# Substitutions in a minibinder against ribosomal protein uL23

The target is bacterial large ribosomal subunit protein uL23.

Target sequence: MNIAEIIRAPMVTERSTILKEKFNQYVFKVTPDSTKSQIKDVIEKYFKVKVEKVRTSNYTGKMRRLAMGRPEGRRADWKKAFVTVKKGQEIKIEAEVPKSK

Starting binder sequence: SRRILRKLKRTIRQIERAGPRGLERRVERVERLMARFLATPVSKEDAIQIRFKLLLDRLILEHKEDSAESKVRAVLITLNRLDRDVERVINQ

Structure prediction before any mutation:
Amino acid sequence: MNIAEIIRAPMVTERSTILKEKFNQYVFKVTPDSTKSQIKDVIEKYFKVKVEKVRTSNYTGKMRRLAMGRPEGRRADWKKAFVTVKKGQEIKIEAEVPKSK
Amino acid sequence: SRRILRKLKRTIRQIERAGPRGLERRVERVERLMARFLATPVSKEDAIQIRFKLLLDRLILEHKEDSAESKVRAVLITLNRLDRDVERVINQ
Repeated sequence: MNIAEIIRAPMVTERSTILKEKFNQYVFKVTPDSTKSQIKDVIEKYFKVKVEKVRTSNYTGKMRRLAMGRPEGRRADWKKAFVTVKKGQEIKIEAEVPKSK
Repeated sequence: SRRILRKLKRTIRQIERAGPRGLERRVERVERLMARFLATPVSKEDAIQIRFKLLLDRLILEHKEDSAESKVRAVLITLNRLDRDVERVINQ
């Protein structure tokens, strides 16, 4: 299973920035059917870091009321993952190389 | 701009599914779509999405057992250049 099947996007907010700086914790949007073990495994495998802890929060899509008696639709469910990485390691989201040398 | 963005994201995702023979063709399509995308106004949020998808493709290709092949290395170089192009545009 590859990382693109689990991790949908990074979350980049003021809060996620604080979590990274203070707690070495990274926040991602992940697929709703992913497990903590799957998230840990793909992060460790592809970013080559040690994951200390994974926490998830499930967000259910709100049921949309469809006009004209059409079948009900739901907004897509999604899951937020909080990944704590071993102290001294980091996950590099941007492709920038801190340089070389 | 929204239509180009959706097509670009989809095409980038298809790189991870390409076999060895289709890899170059899919990368060339990404290059064309990227040029069209970067010719329009690019938001920071859209750039973050595109740069992340390019990063995922690079990570997946680097992890394949045949990642040392010259064709894979050339693709990785191209994907990195595309990421730099996005960065350059949003920093201007």

All structures and binding effects are computed rather than measured, and may be mistaken.

## I60Y + H63R + E87Q

In the starting binder, the initial parent sequence, I60 rests against target N2 and I3. Binder H63 lies on target K45 and Y46, hydrogen-bonding to the K45 backbone, and binder E87 sits near the like-charged target E96. Carrying these substitutions, the modelled complex appears much less stable than the parent's. Y60 only grazes the target, and Q87 makes no lasting contact. R63 hydrogen-bonds to the target Y46 backbone but brings positive charge near target K48, a possible penalty.

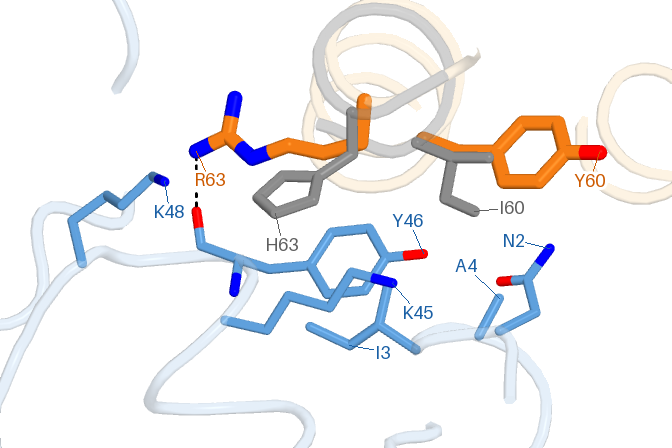
H63R and I60Y (old side chains gray, new ones orange) beside target N2, I3, K45, Y46 and K48 (blue). Throughout, dashed lines are the polar contacts of just the one model drawn; only those that persist from model to model count as bonds in the text.

## F52I + K53R + I60V

Binder F52, in helix 3, nestles among target I7, R8, A9, P10, F28 and I93. Binder K53 has no stable partner, and I60 meets target N2 and I3. This mutant will presumably bind far more weakly than the parent sequence. It cannot be placed reliably, perhaps because isoleucine fills the largely hydrophobic pocket less well than a flat ring.

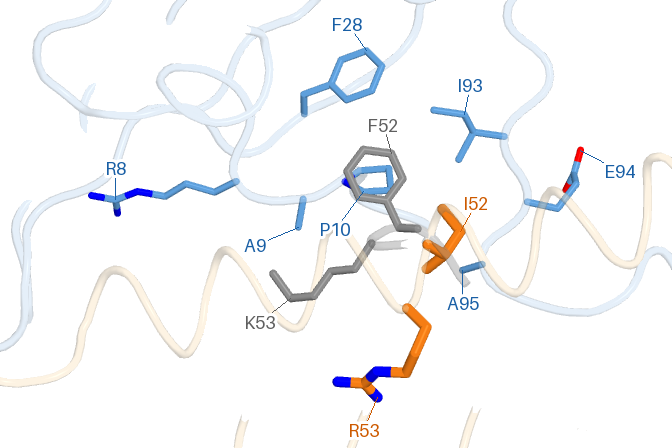
F52I and K53R with target R8, A9, P10, F28 and I93.

## R51A + F52S

Binder R51 lies against target E94, next to the pocket-filling F52. The mutant is predicted to bind less strongly than the parent sequence. The binder shifts: A51 meets target V97, and S52 retains only target P10. Binder L56, L59 and I60 lose contacts, while new ones, including a salt bridge from binder R73 to target E5, apparently fail to compensate.

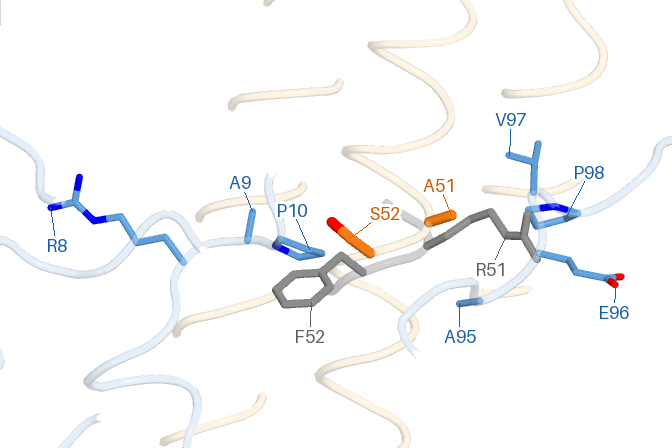
F52S and R51A with target R8, A9, P10 and V97.

## L55I + L59N

Binder L55 brushes target F47, K92 and I93, while binder L59 leans on target Y46 and F47. According to the structural model, the pair greatly decreases binding. No dependable arrangement emerges. A short, polar asparagine probably suits the aromatic patch poorly, though L55I may also contribute.

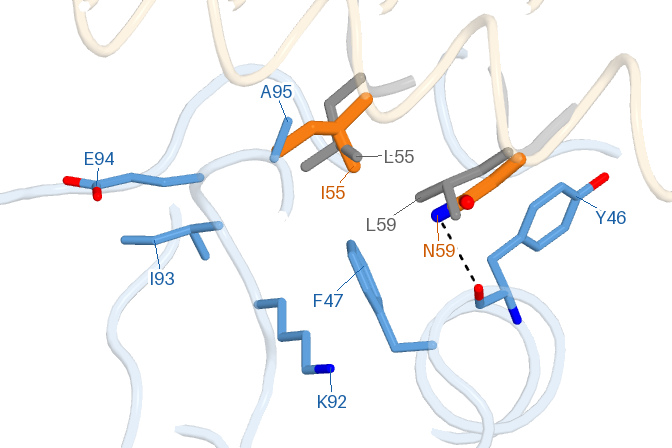
L55I and L59N with target Y46, F47, K92 and I93.

## F52Y + L59V + H63Q

Binder F52 occupies the pocket at target P10 and F28, while binder L59 and H63 cover target K45 to F47. Relative to the parent sequence, the mutant is expected to be a much poorer binder. Its position is uncertain. Burying a hydroxyl and shortening residue 59 are both plausible costs.

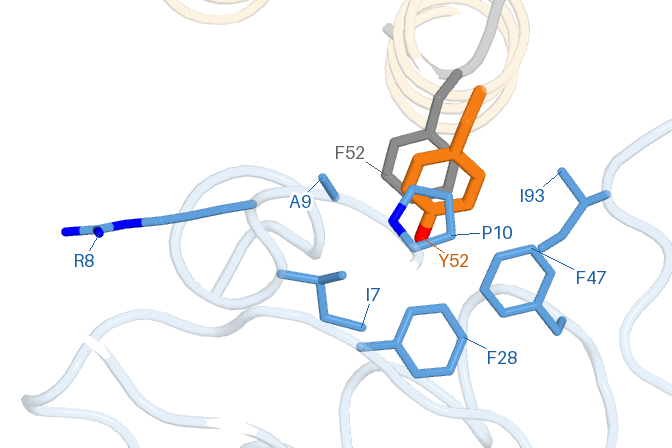
F52Y with target I7, P10, F28 and I93.

## F52M + E87K

Binder F52 sits in its pocket, and binder E87 lies near the acidic target E96. With these substitutions, the computed complex appears far less stable than the parent's. No convincing binding mode is found. Any benefit from the charge reversal may be outweighed by exchanging a rigid ring for a flexible chain.

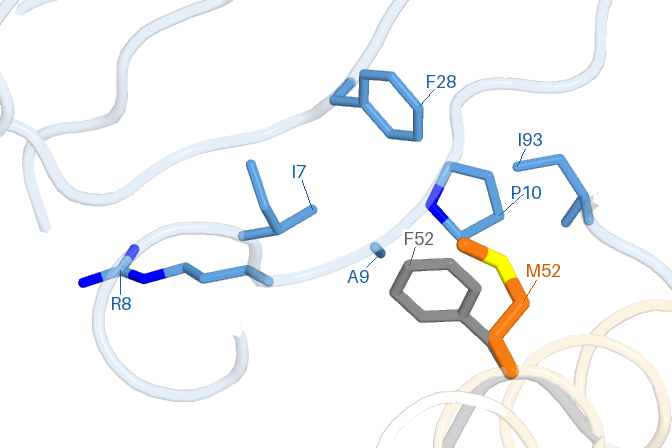
F52M, overlaid on the parent's pose, with target I7, P10, F28 and I93.

## E16R + L56R

Binder E16, in helix 1, skims target A4, and binder L56 contacts target I3 and A4. The mutant is expected to bind much more weakly than the parent sequence. Its placement is unresolved, plausibly because R56 brings charge onto a nonpolar surface.

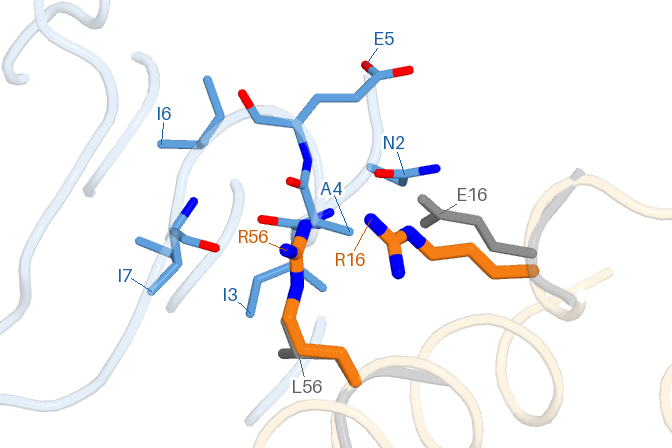
L56R and E16R, overlaid on the parent's pose, with target I3 and A4.

## F52L + L56M + H63K

Binder F52 fills the pocket, L56 covers target I3 and A4, and H63 meets target K45 and Y46. Predicted binding falls far below that of the parent sequence. The model settles on no clear pose. Loss of the ring and an added positive charge near target lysines could each matter.

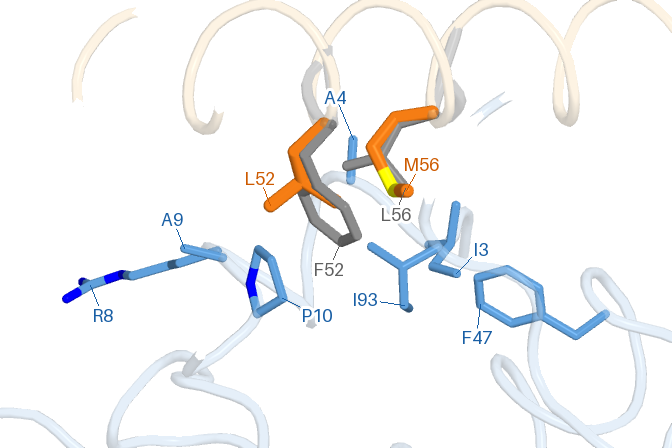
F52L and L56M, overlaid on the parent's pose, with target I3, A4, P10 and I93.

## E16F + L59A

Binder E16 lightly touches target A4, and binder L59 abuts target Y46 and F47. In the structural model, the pair decreases binding. F16 finds no partner, and A59 scarcely reaches target Y46, suggesting that alanine is too short. Binder F52 also loses target R8, and binder H63 its hydrogen bond.

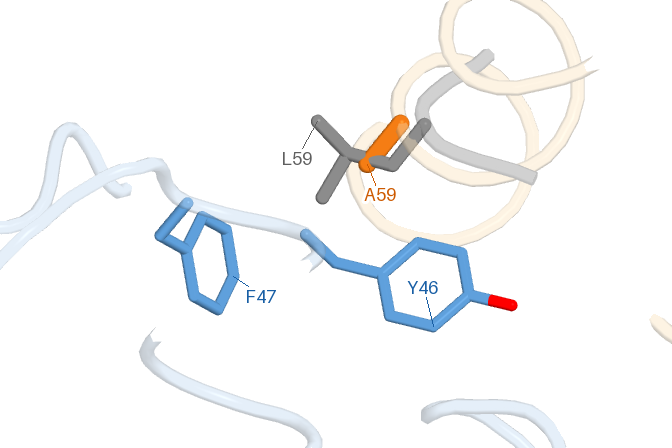
L59A with target Y46 and F47.

## L56M + D83E + R88W

Binder L56 contacts target I3 and A4, whereas D83 and R88, in helix 4, have no consistent partners. The mutant is predicted to be a poorer binder than the parent sequence. M56 keeps target I3 but loses A4, a possible cause. E83 only grazes target A95, and W88 remains unengaged.

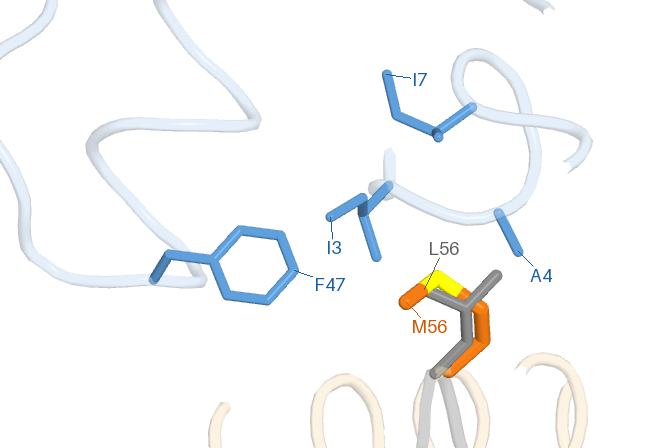
L56M with target I3, A4, I7 and F47.

## R51N + F52V + E87H

Binder R51 and E87 lie by target E94 and E96, respectively, and F52 holds the pocket. Carrying these substitutions, the modelled complex appears much less stable than the parent's. No reliable pose results. Valine may leave the pocket underfilled, although the contacts do not explain why the mutant with the still smaller serine suffers less.

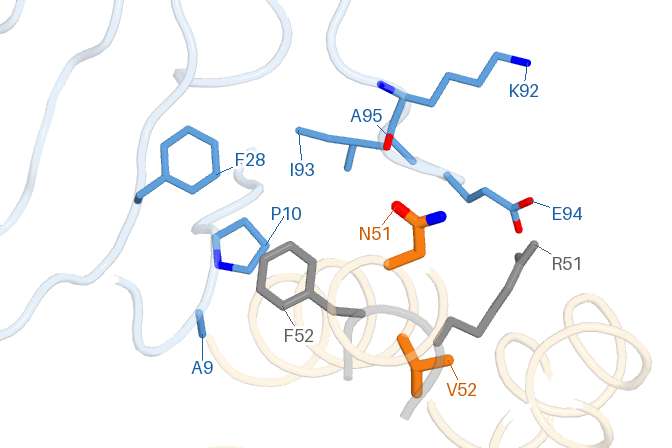
F52V and R51N with target P10, F28, I93 and E94.

## R51F + L56V

Binder R51 adjoins target E94, and binder L56 adjoins target I3 and A4. This mutant will presumably bind far more weakly than the parent sequence. Its docking is uncertain. Phenylalanine cannot complement the acidic target residue, and valine may fit the helix and the hydrophobic patch less well.

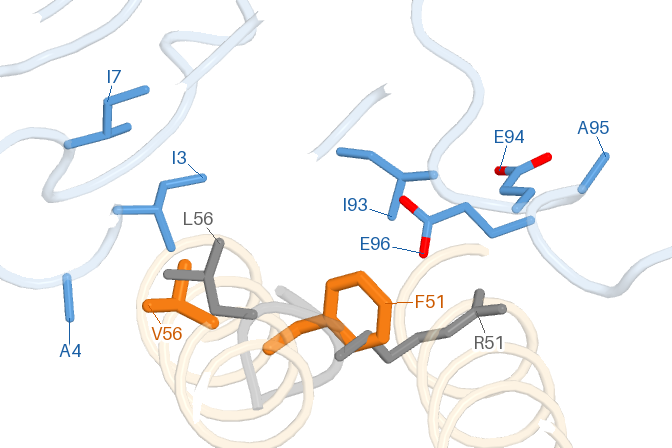
L56V and R51F with target I3, A4 and E94.

## R32Y + A35G + H63E

Binder R32 and A35, in helix 2, make no persistent target contact, while H63, in a loop, touches target K45 and Y46. The mutant is predicted to bind more strongly than the parent sequence, and replaces it. E63 gives up the backbone hydrogen bond but keeps both neighbors and forms a salt bridge with target K48. Binder F52 loses target R8. Charge complementarity is the likeliest explanation, since Y32 and G35 stay unengaged, but no mutant isolates H63E.

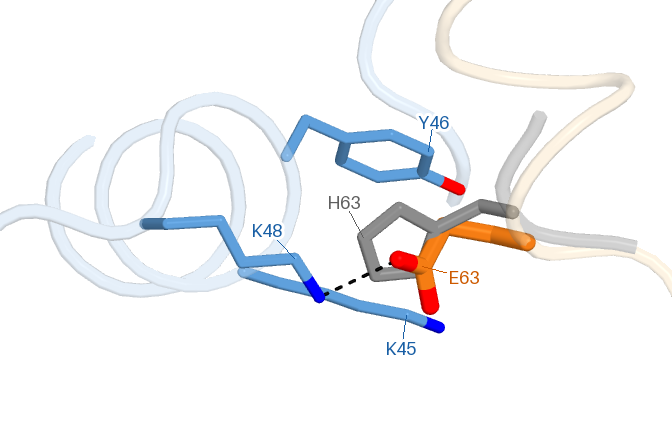
H63E with target K45, Y46 and K48.

## R51K + D83E + D85Y

In the new parent sequence, binder R51 contacts target A95 and forms a salt bridge with target E94. Binder D83 lies near that same glutamate, and D85 has no partner. According to the model, the substitutions sharply decrease binding. The binder cannot be confidently positioned. Lysine may not reproduce arginine's contacts, and a longer acid at 83 could add repulsion.

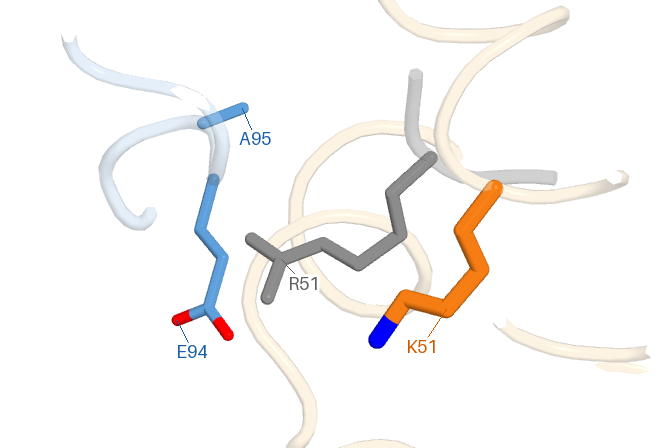
R51K with target E94 and A95.

## I48R + L55W + L59N

Binder I48 rests on target V12 and A95, L55 on target F47, and L59 on target Y46 and F47. Relative to the parent sequence, the mutant is expected to be a far poorer binder. No trustworthy complex emerges. Adding charge, bulk and polarity along the hydrophobic face of helix 3 probably disrupts its fit.

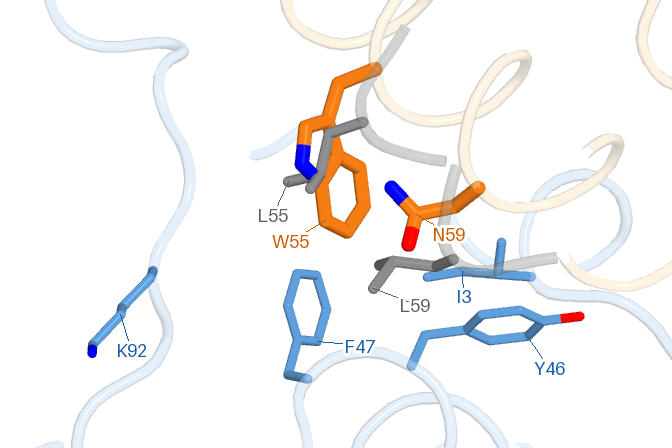
L55W and L59N with target I3, Y46, F47 and K92.

## R36E + L59K

Binder R36 has no lasting target contact, and binder L59 covers target Y46 and F47. With this pair, the computed complex appears less stable than the parent's. K59 retains both aromatic partners, and E36 has none. Binder F52 regains target R8, but binder I48 and R51 lose packing against target A95 and E94, respectively. The contacts do not reveal which substitution is responsible.

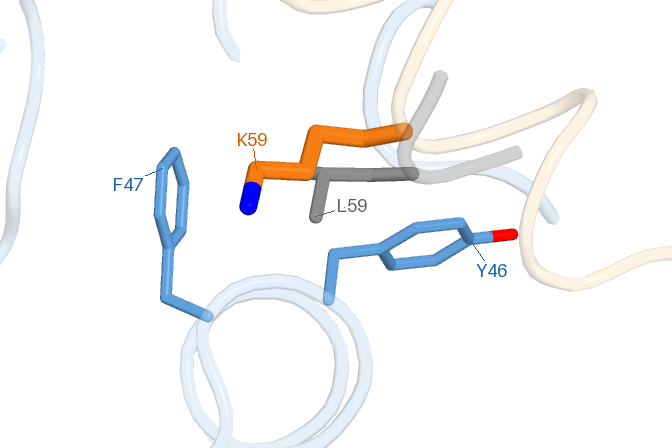
L59K with target Y46 and F47.

## E31F + L59K

Binder E31, in helix 2, does not engage the target, while binder L59 lies on target Y46 and F47. The mutant is expected to bind far more strongly than the parent sequence, and is carried forward. F31 settles against target A95 and V97, and K59 keeps both aromatic partners, probably through its long aliphatic stem.

The pose shifts. Binder Q49 gains packing and a hydrogen bond at the target P10 backbone, and binder I48 trades target A95 for E94. Binder L56 and I60 lose target A4 and N2, respectively. Because L59K also occurs in the preceding mutant, the new hydrophobic contact of F31 is the likelier source of the gain, although E31F is not tested alone.

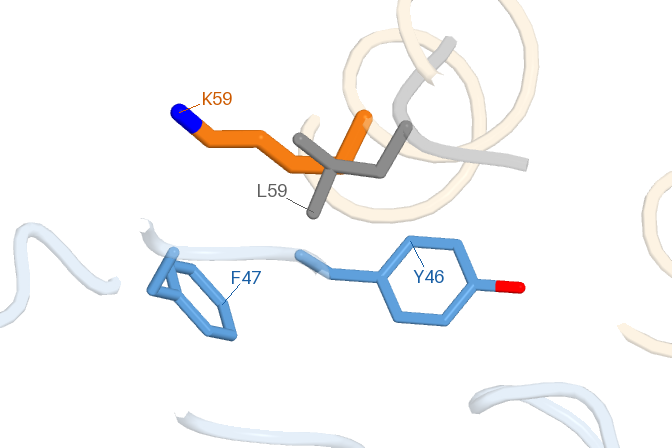
L59K, in the mutant also carrying E31F, with target Y46 and F47.

## L55T + I60L + A74Q

Binder L55 now contacts target F47, I93, E94 and A95, while binder I60 meets target I3 and binder A74 meets target N2. Predicted binding is much weaker than for the parent sequence. T55 only brushes target I93, L60 moves to target N2 and Y46, and Q74 disengages. Binder E63 swaps packing for a salt bridge at target K45, and binder F31 and R51 lose contacts with target A95. The smaller, polar threonine may leave the center of the interface unsupported.

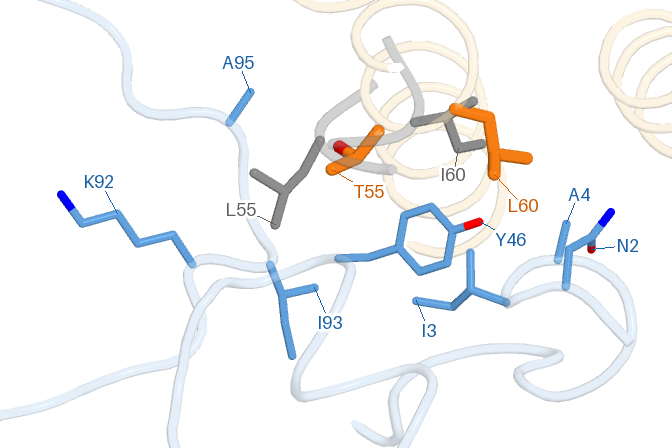
L55T and I60L with target N2, I3, Y46, I93 and A95.

## Final design

The best design carries E31F + R32Y + A35G + L59K + H63E. It has a confidently modelled interface and is predicted to bind far better than the starting binder.

Final binder sequence: SRRILRKLKRTIRQIERAGPRGLERRVERVFYLMGRFLATPVSKEDAIQIRFKLLLDRKILEEKEDSAESKVRAVLITLNRLDRDVERVINQ

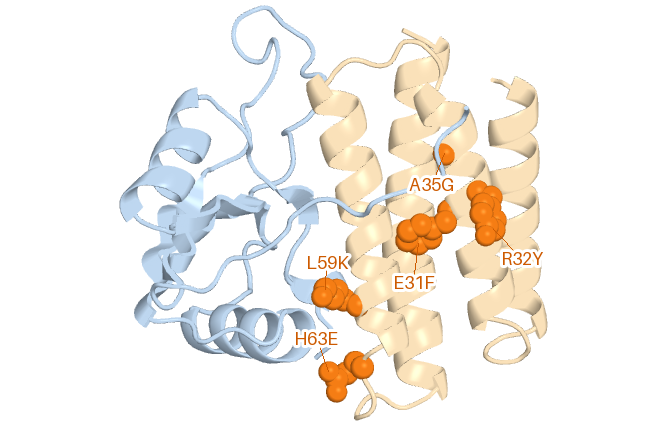
The final complex, with the target pale blue, the binder pale orange and the side chains that differ from the start as orange spheres.

## What the target favors

The predictions favor a hydrophobic face on binder helix 3, centered on F52 in the pocket formed by target I7, A9, P10, F28 and I93. Binder I48, L55, L56 and I60 extend this face from target V12 across F47 to I3. Position 59 appears to need a side chain long enough to cover target Y46 and F47, such as leucine or lysine. An aromatic residue at binder position 31 can extend the interface to target A95 and V97.

Around this core, the models favor binder R51 beside target E94 and an acid at binder position 63 facing target K48. In the final model, binder D66 also pairs with target K45 and Y46, while binder Q49 and R81 hydrogen-bond to the target backbone.

The predictions argue against replacing binder F52 or R51, shortening residues 55, 56 or 59, charging positions 48 or 56, and placing a basic residue at 63. Because every mutant combines substitutions, these preferences remain inferences.